Scientist: The target is an ADP ribosyltransferase domain-containing protein from Chryseobacterium.

Target sequence: MEEEAAVRLYTSGYYSGLNRAIRGEITMTEEYKVYKELLNNALKKLPKTSSSTFYRLEKMSPEMVSKEYAIGKTIEKKGFTSSTYDYMSAEEMMFDDAGFNILIKITGKNGKNIEATSKIPAEKEILFKSNTKFIVEEMKPMPSPISPSENIMFIKLIEK

Starting minibinder: MSNKEILKELKKLIKKYNIDPDEVDDVDDVSNPEFKKEAKEVLKGLSKQQAKGMLMLAGIMLPD

This is the structural model for those sequences.
């Protein structure tokens, strides 16, 4: 199915170029426009997940965090937002890449489970469609789960 | 106790006493005295930073 292929392609490493194009960081080619539409259509056809709580990691300088996130702010993630329903999967990613300094907890309704068609099902991935809006409910430093002597930023988002 | 066992026990206590997972930053800031007593026992022997991390993580791991 074309929709299944779109999900597999996304999870195979094509997500970075697509999301950068959607955010205007690189050229939004006609190929990326078609791909964005196919992926959004594929997600729309998937059943809603039973979980409402998801975890996401980000890497950002403190300066960029202050610009992108503020308590009470509505933010729009123009690209697709990757997350996992399994906290332990997120923690494992922190062990694999020490650059992750932001832990995000998302309360959401419209994330879609893509494990069945993903190239990396062990990530237990939940994907939100492009142009999803979130409200920043909470922001605070917390001890790093993998290096407690250091802090990371914890951010709670609620999907609008 | 291992970190996994500590998190398991803290999650049990948060549920048992109906503590708001978003307000479990510092055990001393939780108003419920029974929770404080039991949670402090689970966190015994940890530094303040380690205890904060475990408590916050336990709350973060619970669904809202």
């Amino acid at each position: 199915m074309e929709e299944e292929a779109a999900v597999r392609l996304y999870t195979s490493g094509y997500y970075s170029g697509l999301n950068r194009a959607i955010r205007g960081e690189i050229t939004m080619t006609e190929e990326y426009k078609v791909y964005k539409e196919l992926l959004n259509n594929a997600l729309k056809k998937l059943p809603k997940t039973s979980s409402s709580t998801f975890y996401r990691l980000e890497k950002m300088s403190p300066e960029m965090v202050s610009k992108e996130y503020a308590i009470g702010k509505t933010i729009e993630k123009k690209g697709f937002t990757s997350s996992t329903y399994d906290y332990m999967s997120a923690e494992e990613m922190m062990f694999d890449d020490a650059g992750f300094n932001i832990l995000i907890k998302i309360t959401g309704k419209n994330g879609k489970n893509i494990e069945a068609t993903s190239k990396i099902p062990a990530e237990k991935e939940i994907l939100f469609k492009s142009n999803t809006k979130f409200i920043v409910e909470e922001m605070k430093p917390m001890p790093s789960p993998i290096s407690p002597s250091e802090n990371i930023m914890f951010i709670k988002l609620i999907e609008k | 106790m291992s970190n996994k066992e500590i998190l398991k026990e803290l999650k049990k206590l948060i549920k048992k006493y109906n503590i708001d997972p978003d307000e479990v930053d510092d055990v001393d800031d939780v108003s419920n005295p029974e929770f404080k007593k039991e949670a402090k026992e689970v966190l015994k022997g940890l530094s303040k930073q380690q205890a904060k991390g475990m408590l916050m993580l336990a709350g973060i791991m619970l669904p809202d």

Colleague: Every structure and outcome here comes from computer prediction, with nothing measured in an assay.

Scientist: What happens in round one, with binder substitutions p.Asp29Ser, p.Met56Gln and p.Asp64Asn?

Colleague: They are expected to reduce affinity sharply, and no reliable complex emerges. In the starting design, our template, Met56 rests against target Lys140 and Met142, while the terminal Asp64 forms salt bridges with target Lys105 and Lys156. Losing nonpolar packing and a negative charge could both matter. Asp29 has no stable contact to lose.

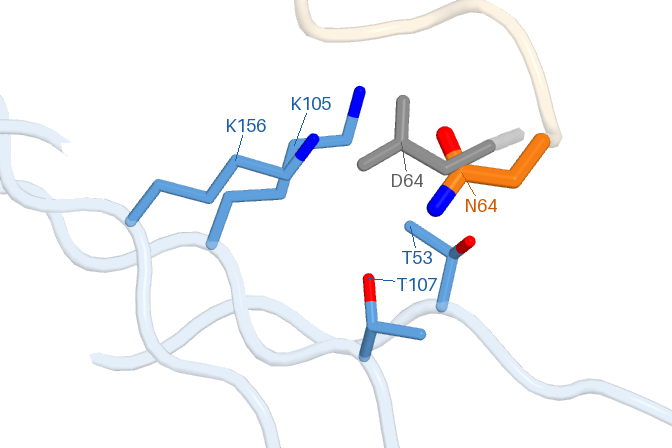
p.Asp64Asn overlaid on the template's pose near target Lys105 and Lys156, with the old side chain gray, the new orange and target residues blue. Here and below, any dashes link polar atoms that lie close in one sampled model; the text goes by what most predictions agree on, which may be fewer bonds.

Scientist: Round two tries p.Gly59Asn, p.Met61Glu and p.Asp64Glu.

Colleague: That is expected to reduce affinity greatly. Glu61 still touches target Tyr87, but loses the backbone hydrogen bond to target Tyr55 and sits near target Glu91, which probably repels it. The longer Glu64 keeps its charge yet loses both salt bridges, and Asn59 finds no steady partner.

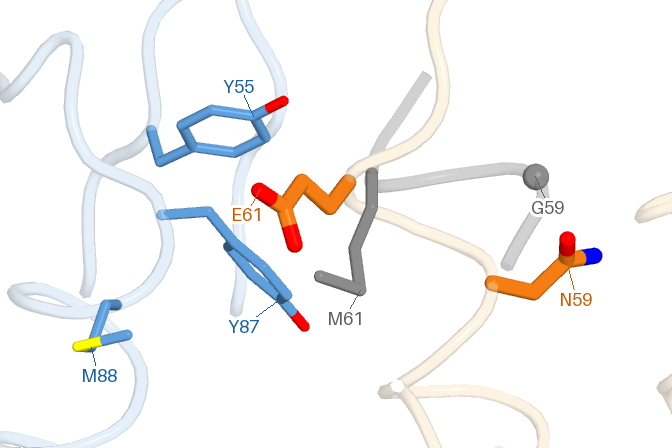
p.Met61Glu and p.Gly59Asn with target Tyr55, Tyr87 and Met88.

Scientist: And p.Leu7Ile, p.Leu62Ile and p.Asp64Asn?

Colleague: Together they are expected to reduce affinity. Asn64 keeps hydrogen bonds to target Thr53 and Thr107 but cannot form salt bridges, the likeliest cost. Ile62 preserves the backbone bond to target Lys105, and position 7 still makes no stable contact.

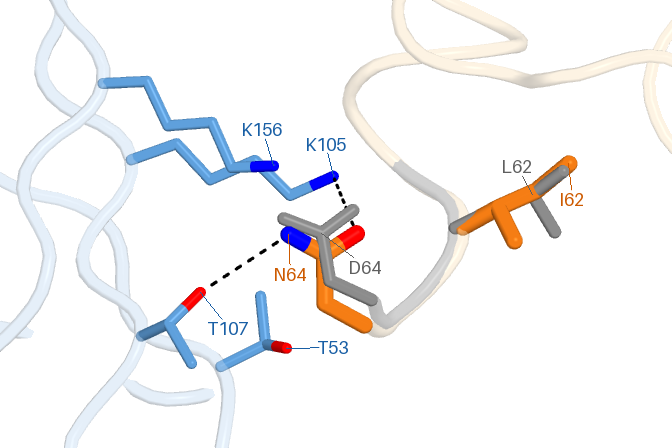
p.Asp64Asn and p.Leu62Ile with target Thr53, Lys105, Thr107 and Lys156.

Scientist: What about p.Asp25Gln, p.Leu57Tyr and p.Asp64Arg?

Colleague: The set is expected to reduce affinity steeply, leaving no trustworthy pose. Gln25 gives up the charge that pairs with target Lys140, and Arg64 brings positive charge to a site flanked by target lysines. Tyrosine may also be too bulky where Leu57 meets target Tyr87 and Pro145.

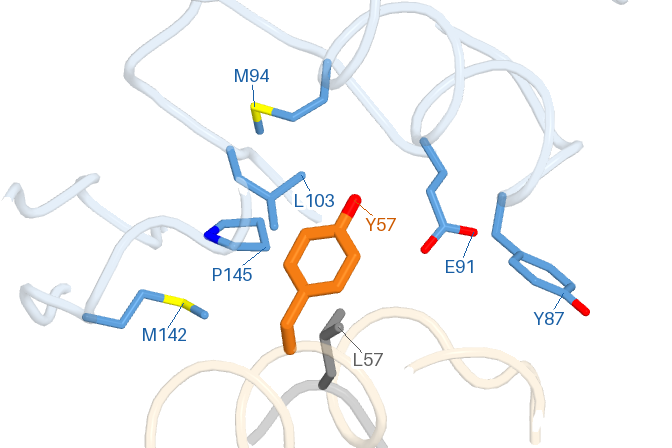
p.Leu57Tyr with target Tyr87, Met94, Met142 and Pro145.

Scientist: Round five combines p.Leu7Ile, p.Met61Phe and p.Leu62Ile.

Colleague: This combination is expected to enhance affinity and becomes the template. Near the end of helix 3, Met61 packs only against target Tyr87, whereas Phe61 also reaches target Tyr55, Ala90 and Glu91. Its broad ring plausibly suits this aromatic patch. Ile7, in helix 1, now touches target Glu91 and Phe95, and Ile62 keeps its backbone bond. No single substitution can take the credit.

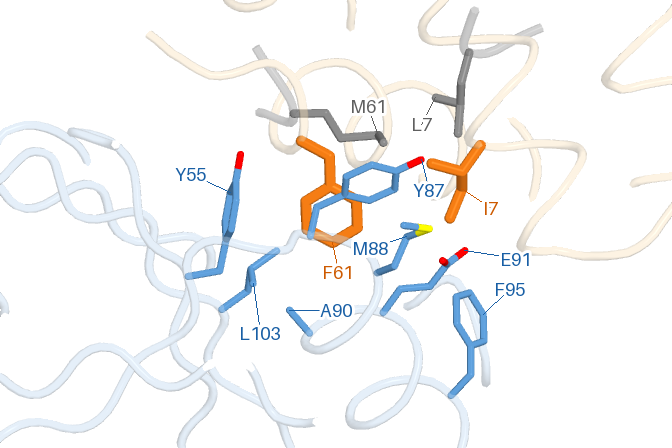
p.Met61Phe and p.Leu7Ile with target Tyr55, Tyr87, Glu91 and Phe95.

Scientist: On that template, how do p.Pro33Glu, p.Met56Gln and p.Asp64Asn fare?

Colleague: They are expected to reduce affinity heavily, with no dependable placement. Pro33, in helix 2, has no steady target contact. The other two repeat round one, again pointing toward Met56's packing and Asp64's charge.

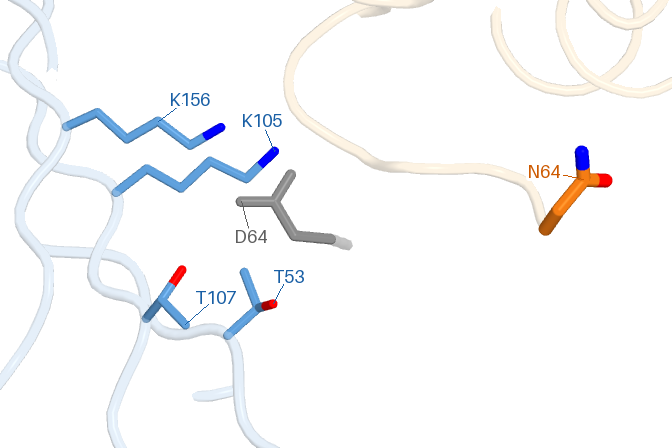
p.Asp64Asn overlaid on the template's pose near target Thr53, Lys105 and Lys156.

Scientist: Next come p.Lys4Pro, p.Lys11Leu and p.Phe61Glu.

Colleague: These are expected to reduce affinity severely, and the pose becomes uncertain. Lys4 and Lys11 lie against target Glu91 and Tyr87, respectively, and proline could distort their helix. Glu61 again brings an acid toward target Glu91, this time replacing a well-packed ring.

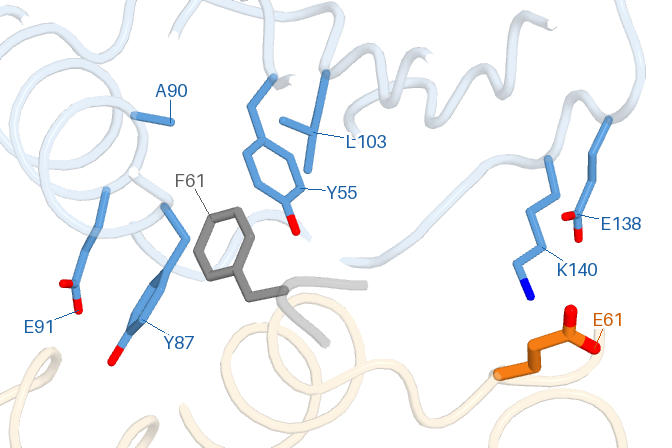
p.Phe61Glu overlaid on the template's pose near target Tyr55, Tyr87 and Glu91.

Scientist: What of p.Lys52Arg, p.Gly53Lys and p.Pro63Glu?

Colleague: Round eight is expected to reduce affinity substantially, with no convincing complex. In the template, Lys52 leans on target Pro143 and Pro63 on target Thr53. Gly53 just grazes target Met142, Pro143 and Pro145, so there may be little room for a long side chain.

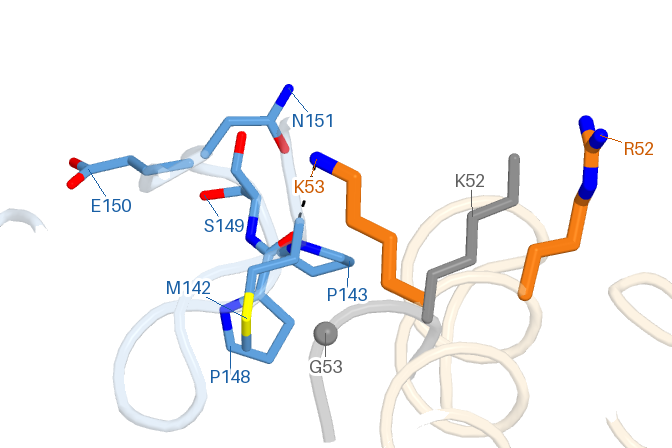
p.Gly53Lys and p.Lys52Arg with target Met142, Pro143 and Pro148.

Scientist: Suppose we take p.Gln49Met, p.Ile60Gln and p.Phe61Tyr.

Colleague: That is expected to reduce affinity drastically, and docking is unresolved. Ile60 nestles against target Leu103, Met142 and Phe154, a hydrophobic patch that probably disfavors a polar amide. The effects of Tyr61's hydroxyl, and of replacing Gln49 beside target Pro143 and Pro148, cannot be separated.

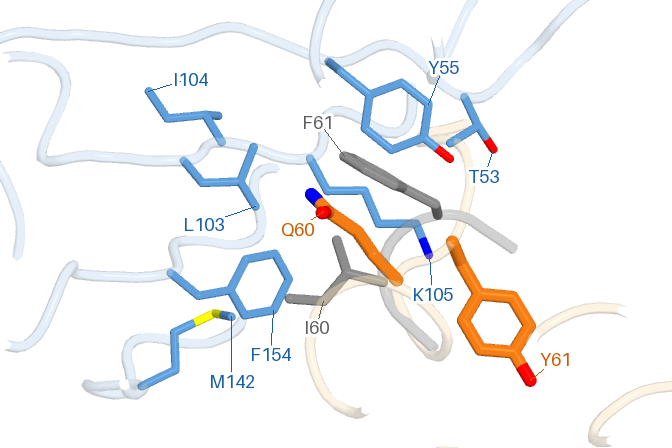
p.Ile60Gln and p.Phe61Tyr overlaid on the template's pose near target Tyr55, Leu103 and Phe154.

Scientist: Round ten has p.Lys4Phe, p.Leu57Tyr and p.Phe61Ile.

Colleague: Those are expected to reduce affinity greatly, with no reliable pose. Leu57 in this template touches target Met94, Phe95, Met142 and Pro145, which tyrosine might crowd. Ile61 may not cover what the ring does, and Phe4 removes a positive charge beside target Glu91.

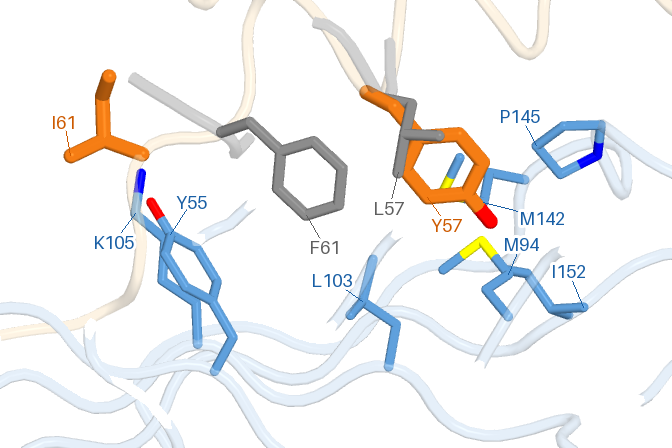
p.Leu57Tyr and p.Phe61Ile overlaid on the template's pose near target Tyr55, Met94 and Pro145.

Scientist: What if we revert with p.Phe61Met and p.Ile62Leu, and add p.Asp64Asn?

Colleague: Doing so is expected to reduce affinity by a wide margin. Met61's packing shrinks to target Tyr87, and Ile7 loses target Glu91 and Phe95, hinting that Phe61 helps seat helix 1. Leu62 keeps its backbone bond. Asn64 hydrogen-bonds to target Lys105 and Lys156, apparently a poor replacement for salt bridges.

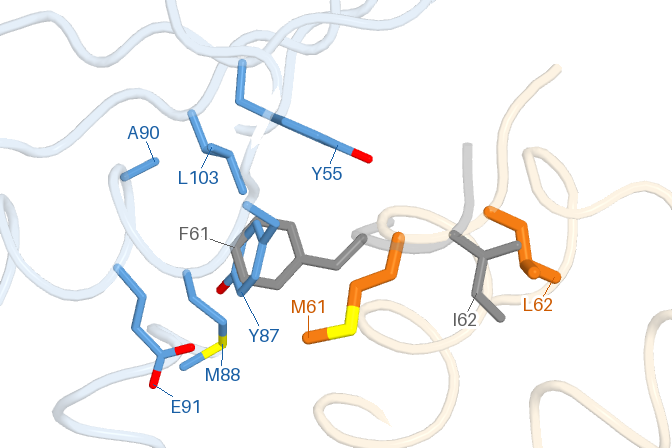
p.Phe61Met and p.Ile62Leu with target Tyr55, Tyr87, Ala90 and Glu91.

Scientist: How about p.Lys4Arg, p.Lys8Arg and p.Gly59Ala?

Colleague: They are expected to enhance affinity, giving a new template. Lys8 only brushes target Tyr87, while Arg8 packs against target Met88 and forms a salt bridge with target Glu91. Arginine's reach and broad charged tip probably suit this acidic helix. Arg4 keeps the contact with target Glu91. Ala59, like glycine, skims target Lys105, though it might steady helix 3.

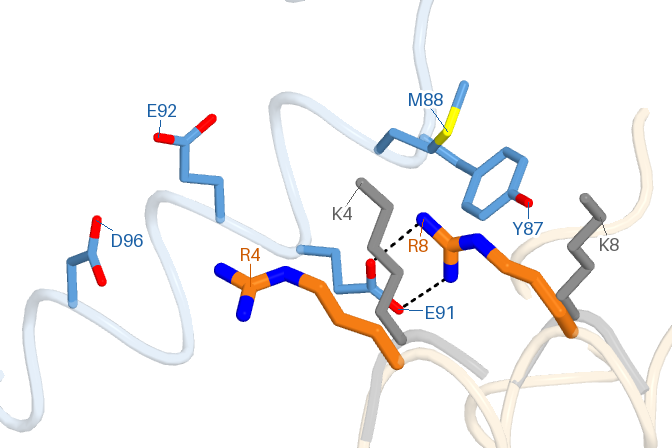
p.Lys4Arg and p.Lys8Arg with target Met88, Glu91, Glu92 and Asp96.

Scientist: From there, p.Arg4Lys, p.Arg8Ser and p.Ala59Met?

Colleague: This trio is expected to reduce affinity. Short, neutral Ser8 loses the salt bridge and the packing on target Met88, Lys4 scarcely reaches target Glu91, and Met59 adds no contact. That supports a role for the arginines without isolating either.

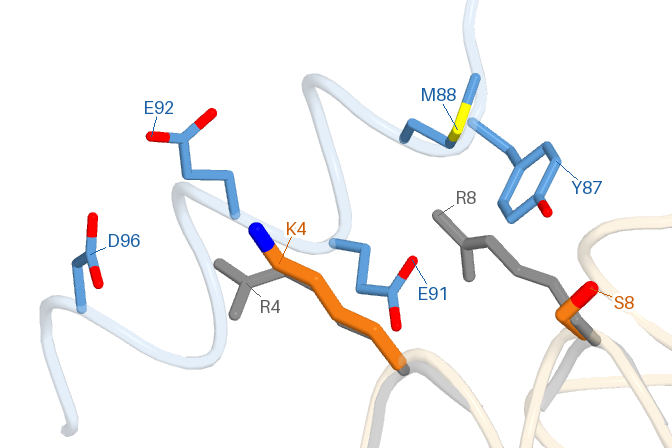
p.Arg4Lys and p.Arg8Ser with target Tyr87, Met88 and Glu91.

Scientist: Round fourteen brings p.Ile7Gly, p.Lys11Ile and p.Leu57Val.

Colleague: It is expected to reduce affinity sharply. Gly7 loses the packing against target Glu91 and Phe95 and may loosen helix 1. Ile11 still meets target Tyr87, and Val57 keeps target Met94 and Pro145 while adding Met142, so their contacts explain little. Nearby, Ile60 loses its backbone bond to target Tyr55.

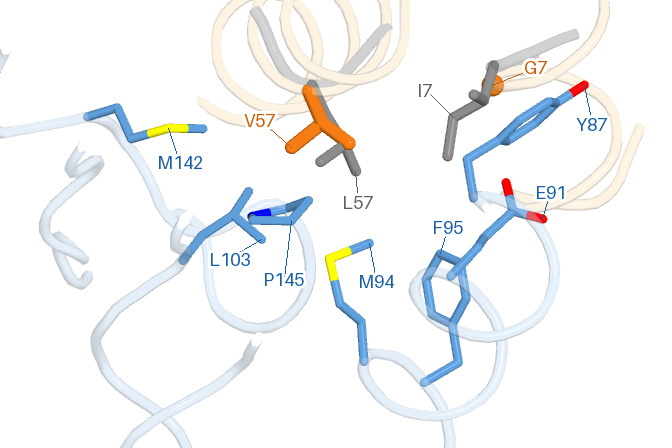
p.Leu57Val and p.Ile7Gly with target Glu91, Met94, Phe95 and Pro145.

Scientist: And p.Met54Phe, p.Pro63Leu and p.Asp64Gln?

Colleague: They are expected to reduce affinity steeply, leaving the placement in doubt. Gln64 is another neutral replacement for the acid facing the target's lysines. Leu63 may make the tail floppier beside target Thr53. Met54 only grazes target Pro145, so its role is unclear.

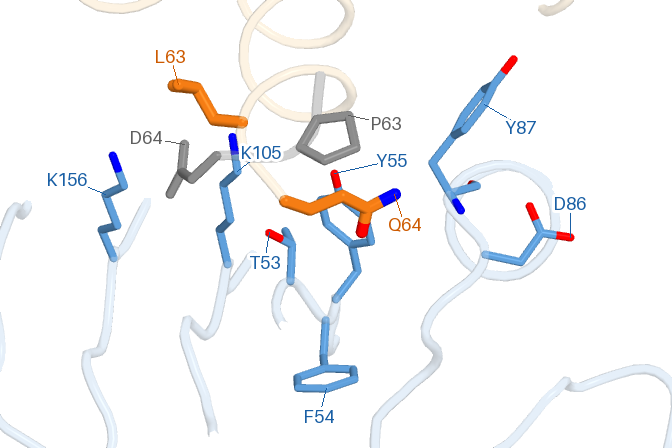
p.Asp64Gln and p.Pro63Leu overlaid on the template's pose near target Thr53, Lys105 and Lys156.

Scientist: What follows from p.Gln49Met, p.Gly53His and p.Ile60Asn?

Colleague: The change is expected to reduce affinity severely, with no credible complex. Asn60 again offers an amide to the hydrophobic patch, and His53 adds bulk close to target Met142 and Pro143. Met49 also appears in round nine, so it remains a suspect.

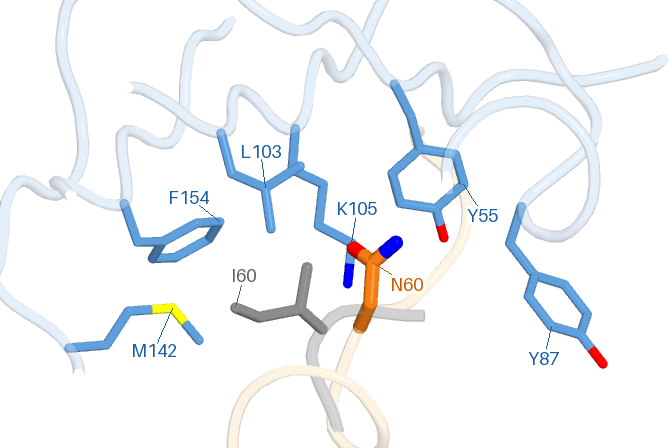
p.Ile60Asn overlaid on the template's pose near target Leu103, Met142 and Phe154.

Scientist: How do p.Lys52Arg, p.Ile60Val and p.Phe61Arg compare?

Colleague: They are expected to reduce affinity greatly, again without a dependable pose. Val60 stays nonpolar but may underfill its patch, and Arg61 puts a charge where the ring meets target Tyr55 and Tyr87. Arg52, replacing the lysine against target Pro143, could contribute too.

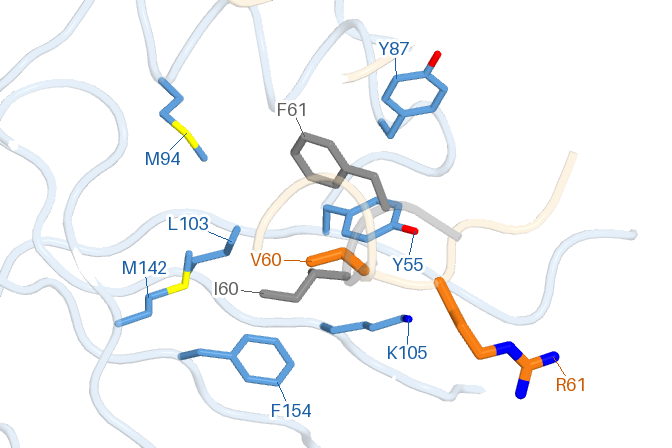
p.Ile60Val and p.Phe61Arg overlaid on the template's pose near target Tyr55, Tyr87 and Phe154.

Scientist: Which design is best overall?

Colleague: The template from round twelve, carrying p.Lys4Arg, p.Leu7Ile, p.Lys8Arg, p.Gly59Ala, p.Met61Phe and p.Leu62Ile. It is expected to enhance affinity greatly over the start, and its interface is modelled with confidence.

Final sequence: MSNREIIRELKKLIKKYNIDPDEVDDVDDVSNPEFKKEAKEVLKGLSKQQAKGMLMLAAIFIPD

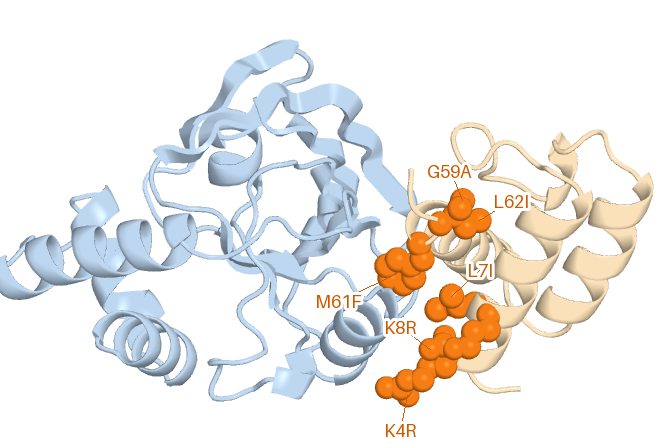
The final complex, with the target pale blue, the binder pale orange and side chains that differ from the start as orange spheres.

Scientist: So what does this target want from a binder?

Colleague: The predictions favor a hydrophobic face on helix 3: Met56 and Leu57 along the target's methionines, Ile60 against target Leu103, Met142 and Phe154, and Phe61 against target Tyr55 and Tyr87. In the tail, they favor a backbone bond from position 62 to target Lys105, and Asp64's short acidic side chain between target Lys105 and Lys156. On helix 1, they favor Ile7 against target Phe95 and arginines at 4 and 8 facing target Glu91.

They disfavor replacing Asp64, polar or smaller residues at 60, charge at 61, tyrosine at 57, bulk at 53 and helix breakers in helix 1. Since substitutions always come in threes, each single-position preference remains an inference.